The target was a DSBA-like thioredoxin domain-containing protein from the Terrabacteria group.

Target sequence: MDVAPGTIVIWSDLQCPWAHVAVHRLHDARRRLGLRDQVRFDHRAFPLELFNNEATPYSVIAAEVPVCGALAPRAGWQVWQAPTGSWPVTTLLPMEAVQAAKEQGLAASEALDRGLRRAFFAESRCISLRHVILEVANECQQVDVAALAAALDDGRARATLMGHWQVASGEEVRGSPHLFLPDGTDAHYPGTGFHWEGEHGVGFPVVDTDDPSVYEDLVRRAAQ

Starting binder: MSKKEREDLRAMQQLLKESMKLVKEAMEKGVSKEETVKKLKALTKKYFSKVGIEASDESLEKLAKTFYVGYKNLYKNGFKGVLED

The structures were modeled and the binding effects computed, so read both as predictions rather than measurements.

## Trial 1: Two histidines

Phe48→His and Lys62→His made predicted binding much weaker. In the starting binder, Phe48 on helix 2 lay against target Phe204, while Lys62 on helix 3 touched target Val206 and formed a salt bridge with Asp208. The variant could not be placed reliably. Histidine, fairly polar and mostly uncharged, was probably a poor substitute in either role.

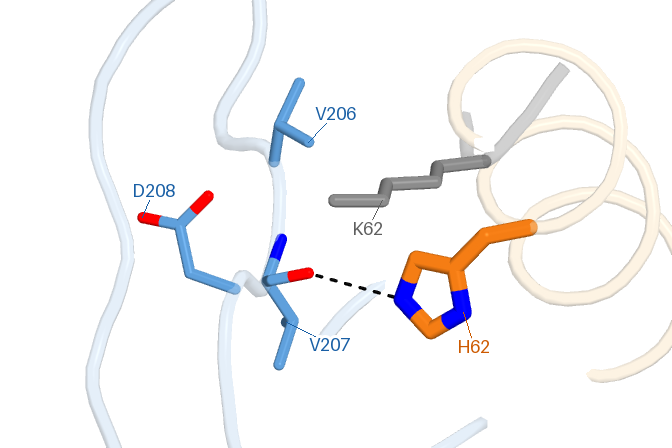
Lys62→His beside target Val206, Val207 and Asp208, with the old side chain gray, the new one orange and target residues blue. Dashes in these pictures mark polar contacts in a single prediction; the text counts only contacts that most of the models share.

## Trial 2: Along helix 3

With Phe67→Ser and Leu74→Arg, predicted affinity decreased sharply. Binder Phe67 had covered target Pro66 and Phe204, and Leu74 had met target Trp77 and Gln78. No trustworthy bound model emerged, plausibly because both edits replaced hydrophobic packing surfaces with polar groups.

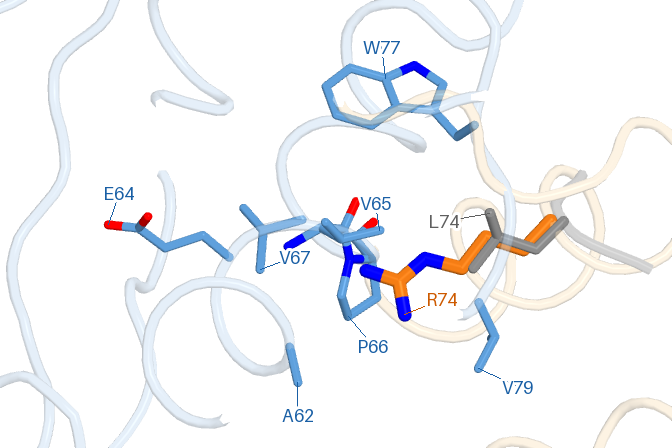
Leu74→Arg laid onto the earlier pose, near target Val65, Trp77 and Val79.

## Trial 3: Aromatics on helix 1

The Leu16→Phe and Met20→Phe variant underperformed in silico. Binder Leu16 had nestled against target Ala62, Ala63 and Phe204, and Met20 against target Val79. Two rigid rings a turn apart may have been hard to fit together, but the variant's position was too uncertain to implicate either.

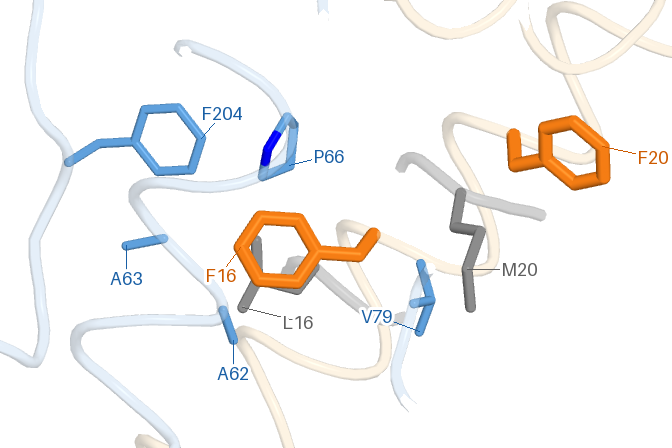
Leu16→Phe and Met20→Phe with target Ala62, Ala63, Val79 and Phe204.

## Trial 4: Two leucine sites

Leu74→Ile and Leu83→Arg left predicted affinity essentially unchanged. Ile74 still reached target Trp77, though not Gln78. In the binder's tail, position 83 traded packing against target Arg118 for a salt bridge to Glu123. Isoleucine presumably preserved enough hydrophobic bulk, but neither edit was kept.

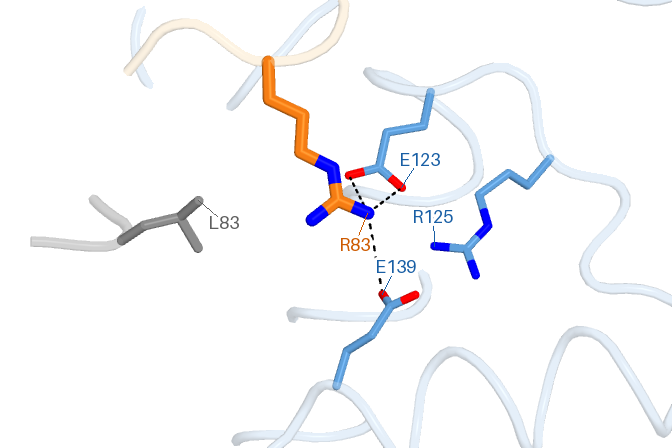
Leu83→Arg near target Glu123, Arg125 and Glu139, with the old binder laid onto the new pose.

## Trial 5: An amide and a hydroxyl

Predicted binding was weaker after Lys62→Gln and Phe79→Tyr. Binder Phe79, in the tail loop, had only grazed target Trp77, and the new contacts could not be assigned. Neutral glutamine cannot reproduce the salt bridge to target Asp208, a likely cost, although the tyrosine may also have contributed.

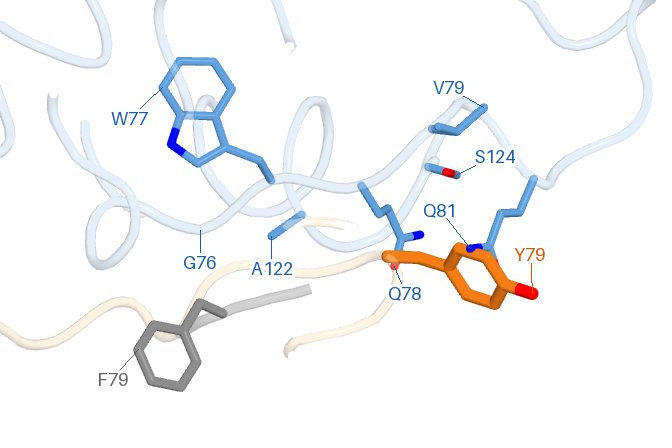
Phe79→Tyr laid onto the earlier pose, near target Trp77, Gln78 and Val79.

## Trial 6: Two loop positions

Ala55→Asn with Leu83→Phe decreased predicted affinity. Ala55, in the binder loop before helix 3, had rested on target Glu197, and Leu83 on target Arg118. The larger replacements may have fitted poorly, though no dependable complex was available to show it.

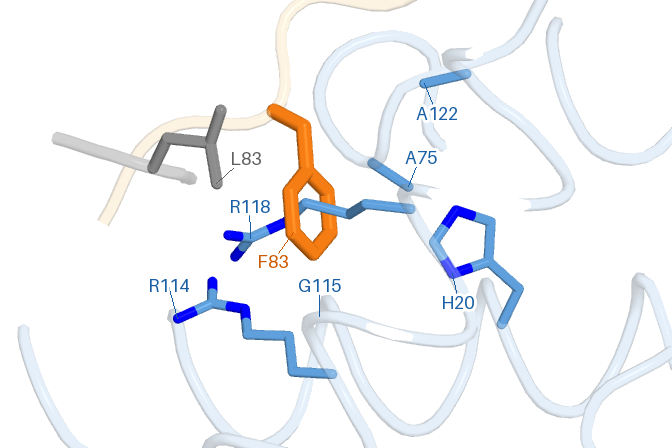
Leu83→Phe laid onto the earlier pose, near target Arg114, Arg118 and Ala122.

## Trial 7: Smaller side chains

Combining Ser59→Gly and Thr66→Ser gave far weaker predicted binding. On binder helix 3, Ser59 had hydrogen-bonded to target Glu197, and Thr66 had touched target Val67. The variant's placement was unresolved. The edits removed a hydroxyl and a methyl from those contacts, and glycine may also have loosened the helix.

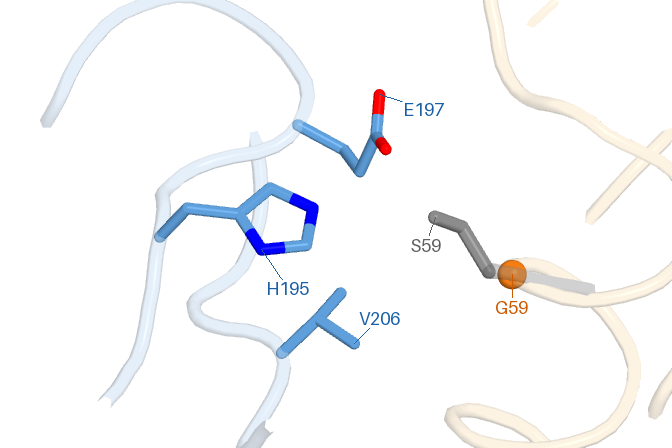
Ser59→Gly laid onto the earlier pose, beside target His195, Glu197 and Val206.

## Trial 8: Glycine and tryptophan

Ala55→Gly and Tyr71→Trp roughly matched the running best in silico and were not retained. Gly55 largely lost touch with target Glu197. On helix 3, Trp71 stayed against target Pro66 and extended to Val79, but binder Met20 lost its own contact with that valine, suggesting that packing was merely redistributed.

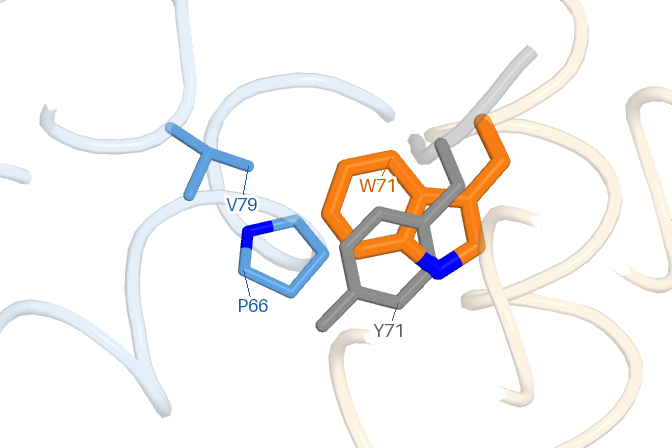
Tyr71→Trp with target Pro66 and Val79.

## Trial 9: Two valines

Predicted affinity decreased with Leu74→Val and Lys80→Val. Lys80, in the binder's tail, had no consistent target partner, so shortening Leu74 beside target Trp77 and Gln78 seemed the likelier cause. Without a reliable model of the bound variant, that remained an inference.

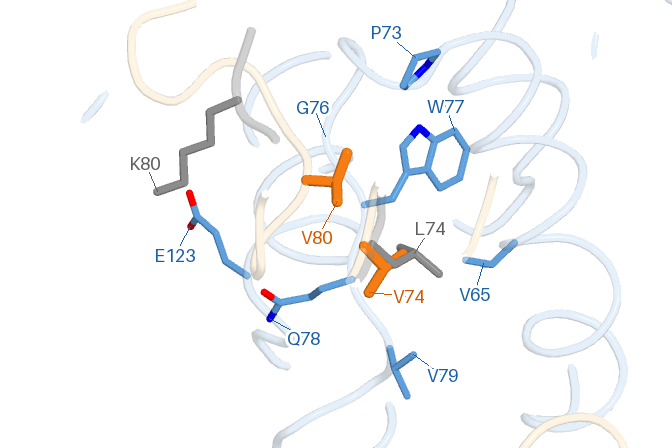
Leu74→Val and Lys80→Val laid onto the earlier pose, near target Trp77, Gln78 and Val79.

## Trial 10: Exchanging alanine and leucine

The pair Ala55→Leu and Leu74→Ala underperformed heavily in silico. No clear binding geometry emerged. Leucine may have crowded the binder loop against target Glu197, while alanine was probably too short to reach target Trp77. The starting design was still the running best.

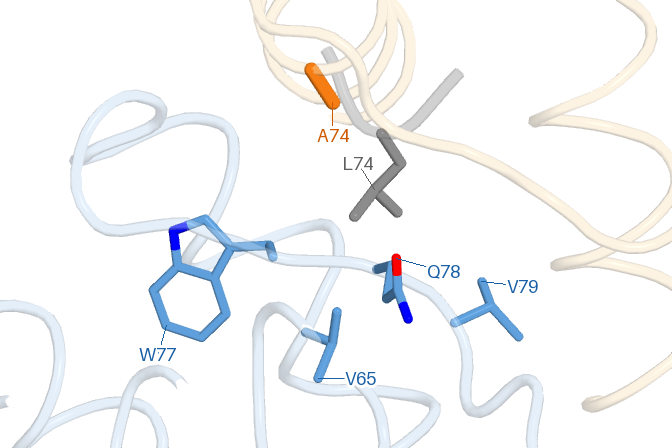
Leu74→Ala with target Val65, Trp77, Gln78 and Val79.

## Trial 11: Arginine and tryptophan

With Met12→Arg and Phe79→Trp, predicted affinity increased greatly, and both edits entered the running best. On binder helix 1, Met12 had packed against target Val202 and Phe204. Arg12 kept those contacts and hydrogen-bonded to the target backbone at Gly201 and Gly203. Arginine's aliphatic stem and donor-rich tip can suit a loop offering both hydrophobic surface and exposed carbonyls.

The larger Trp79 lay against target Val79, whereas its predecessor had only skimmed Trp77. The binder also shifted, bringing its Tyr47 onto target Val202 and Phe204, with a hydrogen bond to the Val202 backbone, while its Asp85 lost a salt bridge to target Arg114. Neither edit could be credited alone.

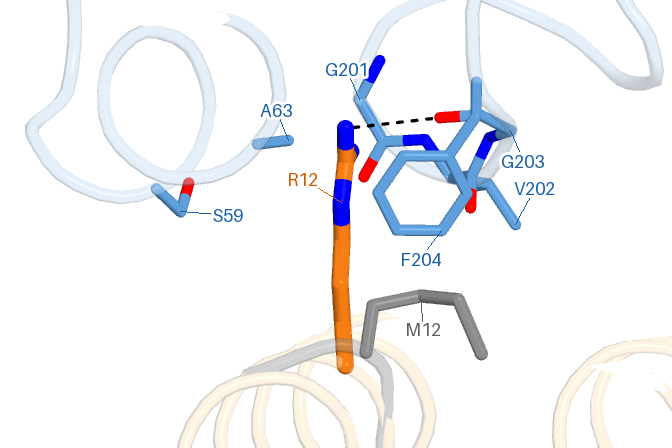
Met12→Arg beside target Gly201, Val202, Gly203 and Phe204.

## Trial 12: Charge reversals

Arg12→Glu and Asp85→Lys made predicted binding far weaker than that of the running best. Glu12 touched target Ser59 but lost the arginine's hydrogen bonds and packing along target Gly201 to Phe204. Binder position 85 was marginal before and after, although Lys85 now brushed the like-charged target Arg114. A carboxylate near backbone carbonyls may have been unfavorable, and binder Trp79 also came off target Val79.

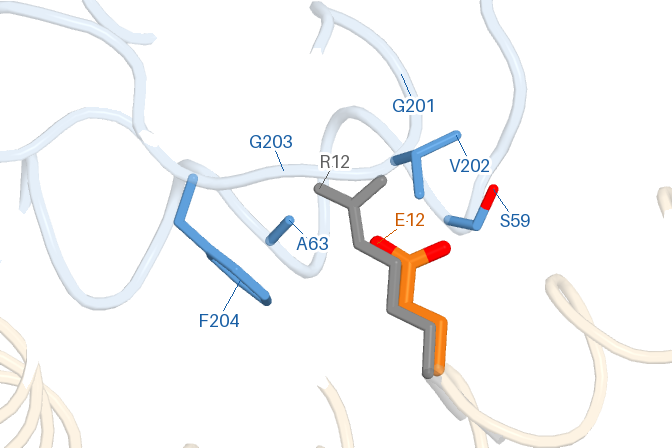
Arg12→Glu with target Ser59 and Gly201 through Phe204.

## Trial 13: Hydrophobic substitutions

Leu9→Phe and Ile53→Leu produced a large decrease in predicted affinity. On helix 1, Phe9 engaged target Tyr58 and Ser59, where leucine had made little contact. In the binder loop, Leu53 kept target Gly198 and Val202 but lost Glu197. The binder moved, breaking a hydrogen bond from its own Ser59 to target His195, so the added packing may have come at the expense of the wider fit.

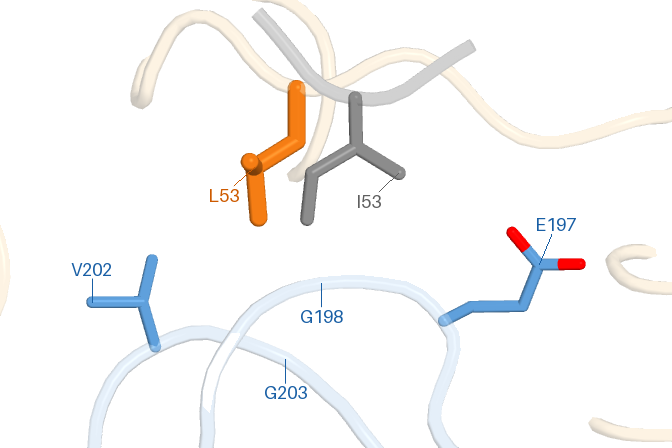
Ile53→Leu with target Glu197, Gly198, Val202 and Gly203.

## Trial 14: Two phenylalanines

The Leu16→Phe and Gly70→Phe variant outperformed the running best in silico and replaced it. Gly70, on binder helix 3, had scarcely reached the target, whereas Phe70 packed against target Val65, Pro66, Gly69 and Val79. Phe16 retained target Ala62 and Phe204 but lost Ala63.

Filling unused hydrophobic space at position 70 was the likeliest explanation, though it was not tested alone. Phe16 had also appeared in trial 3, so the outcome apparently depended on the changes accompanying it.

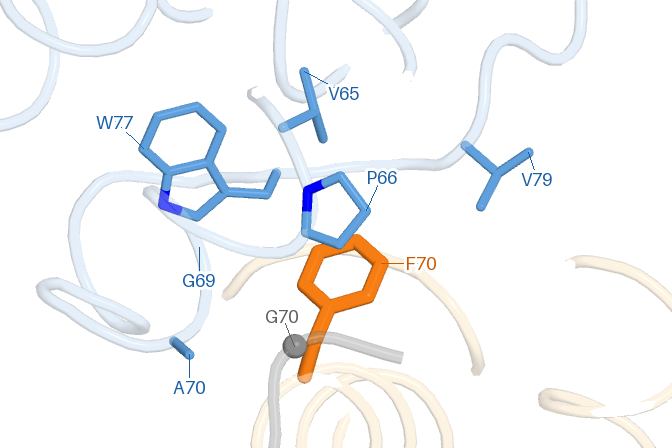
Gly70→Phe among target Val65, Pro66, Gly69 and Val79.

## Trial 15: Tyrosine and glutamine

After Ser59→Tyr and Trp79→Gln, predicted binding was weaker. Tyr59 replaced the serine's hydrogen bond to target Glu197 with bonds to the backbone of Glu197 and Phe204. Gln79 bonded to the target backbone at Trp77 and Ala122, where tryptophan had by then only grazed Gln78. However, binder Phe48 and Ala55 lost target Glu197, and binder Ile53 lost target Gly198. The bulky tyrosine may have displaced packing worth more than the new bonds.

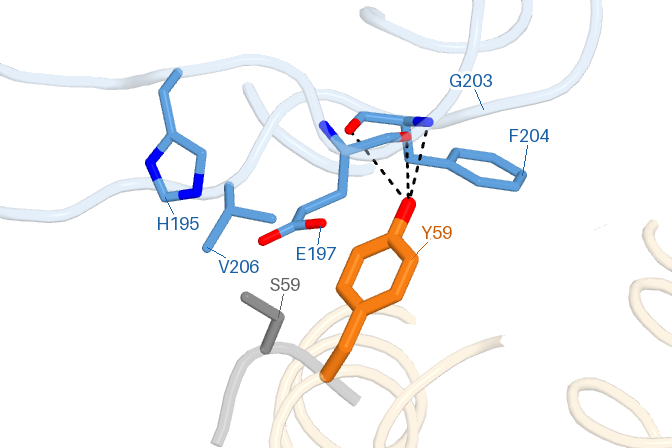
Ser59→Tyr beside target Glu197, Phe204 and Val206.

## Trial 16: Glycine and histidine

Predicted affinity held about steady with Arg12→Gly and Asn73→His, which were not adopted. Gly12 lost the arginine's contacts, by then including hydrogen bonds to the target backbone at Ser59 and Gly201. On helix 3, His73 kept the packing against target Pro73 and added a bond to its backbone. Either the gains offset the loss, or Arg12 mattered less than its contacts suggested.

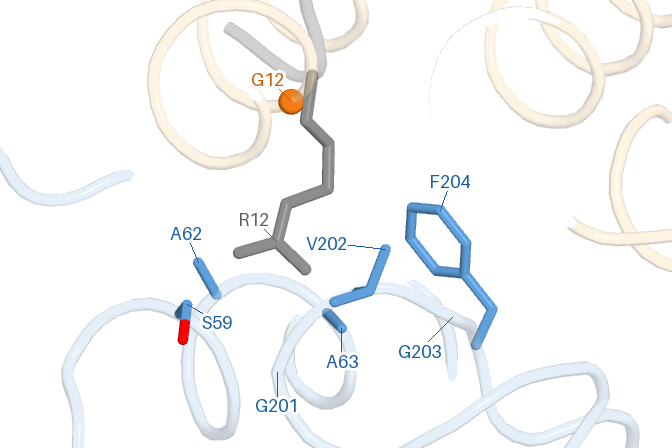
Arg12→Gly with target Ser59, Gly201 and Phe204.

## Trial 17: Lysine and isoleucine

Gln13→Lys and Lys80→Ile performed on a par with the running best in silico, leaving it in place. On helix 1, Lys13 gave up the glutamine's hydrogen bond to target Tyr58, and in the tail Ile80 lost a faint contact with target Gln78. Both interactions appeared dispensable.

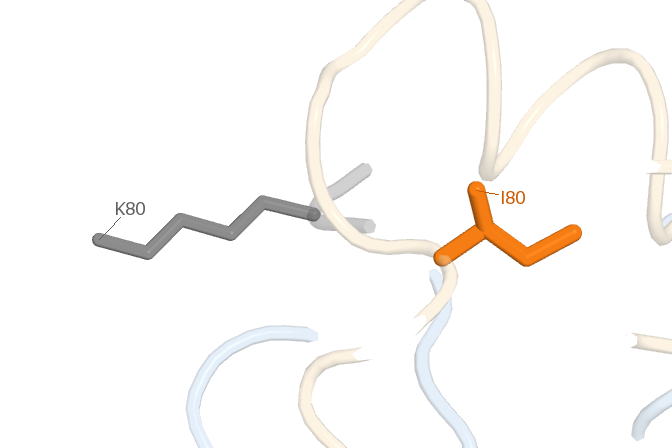
Lys80→Ile with the old binder laid onto the new pose and no target residue close enough to draw.

## What the predictions favored

The overall best came from trial 14 and carried Met12→Arg, Leu16→Phe, Gly70→Phe and Phe79→Trp. Its interface was modeled confidently, and its predicted binding was far stronger than the starting binder's.

Final binder: MSKKEREDLRARQQLFKESMKLVKEAMEKGVSKEETVKKLKALTKKYFSKVGIEASDESLEKLAKTFYVFYKNLYKNGWKGVLED

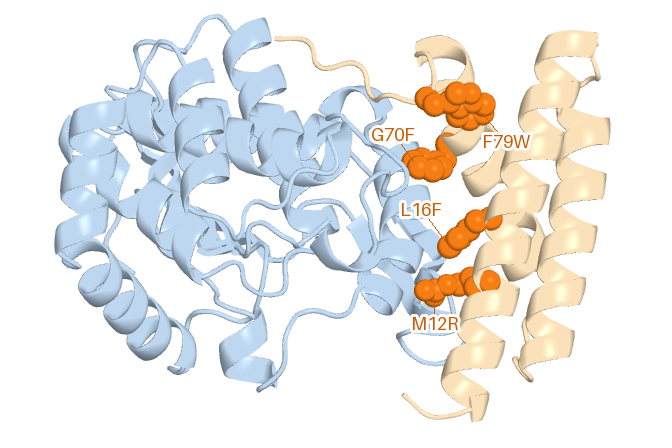
The final complex, with the target pale blue, the binder pale orange and side chains that differ from the start as orange spheres.

The predictions favored hydrophobic coverage of two target regions. Binder Leu15, Phe16, Tyr47, Phe48, Leu63 and Phe67 surrounded target Phe204, while binder Phe70 covered the patch from target Val65 and Pro66 across to Val79. Nearby, binder position 74 did best with leucine or isoleucine.

Around that core, the models preferred a small hydrogen-bonding serine at binder position 59 and a small residue at 55, both beside target Glu197, plus a positive charge at 62 facing target Asp208. Binder Arg12 and Trp79 were favored as a pair, though neither was shown to be essential.

Because all edits were paired, these preferences were inferences. They argued against making the core aromatics polar, shortening binder Leu74, enlarging positions 55 or 59, neutralizing Lys62, or putting an acid at position 12. They also disfavored new contacts that came with the loss of packing around target Glu197.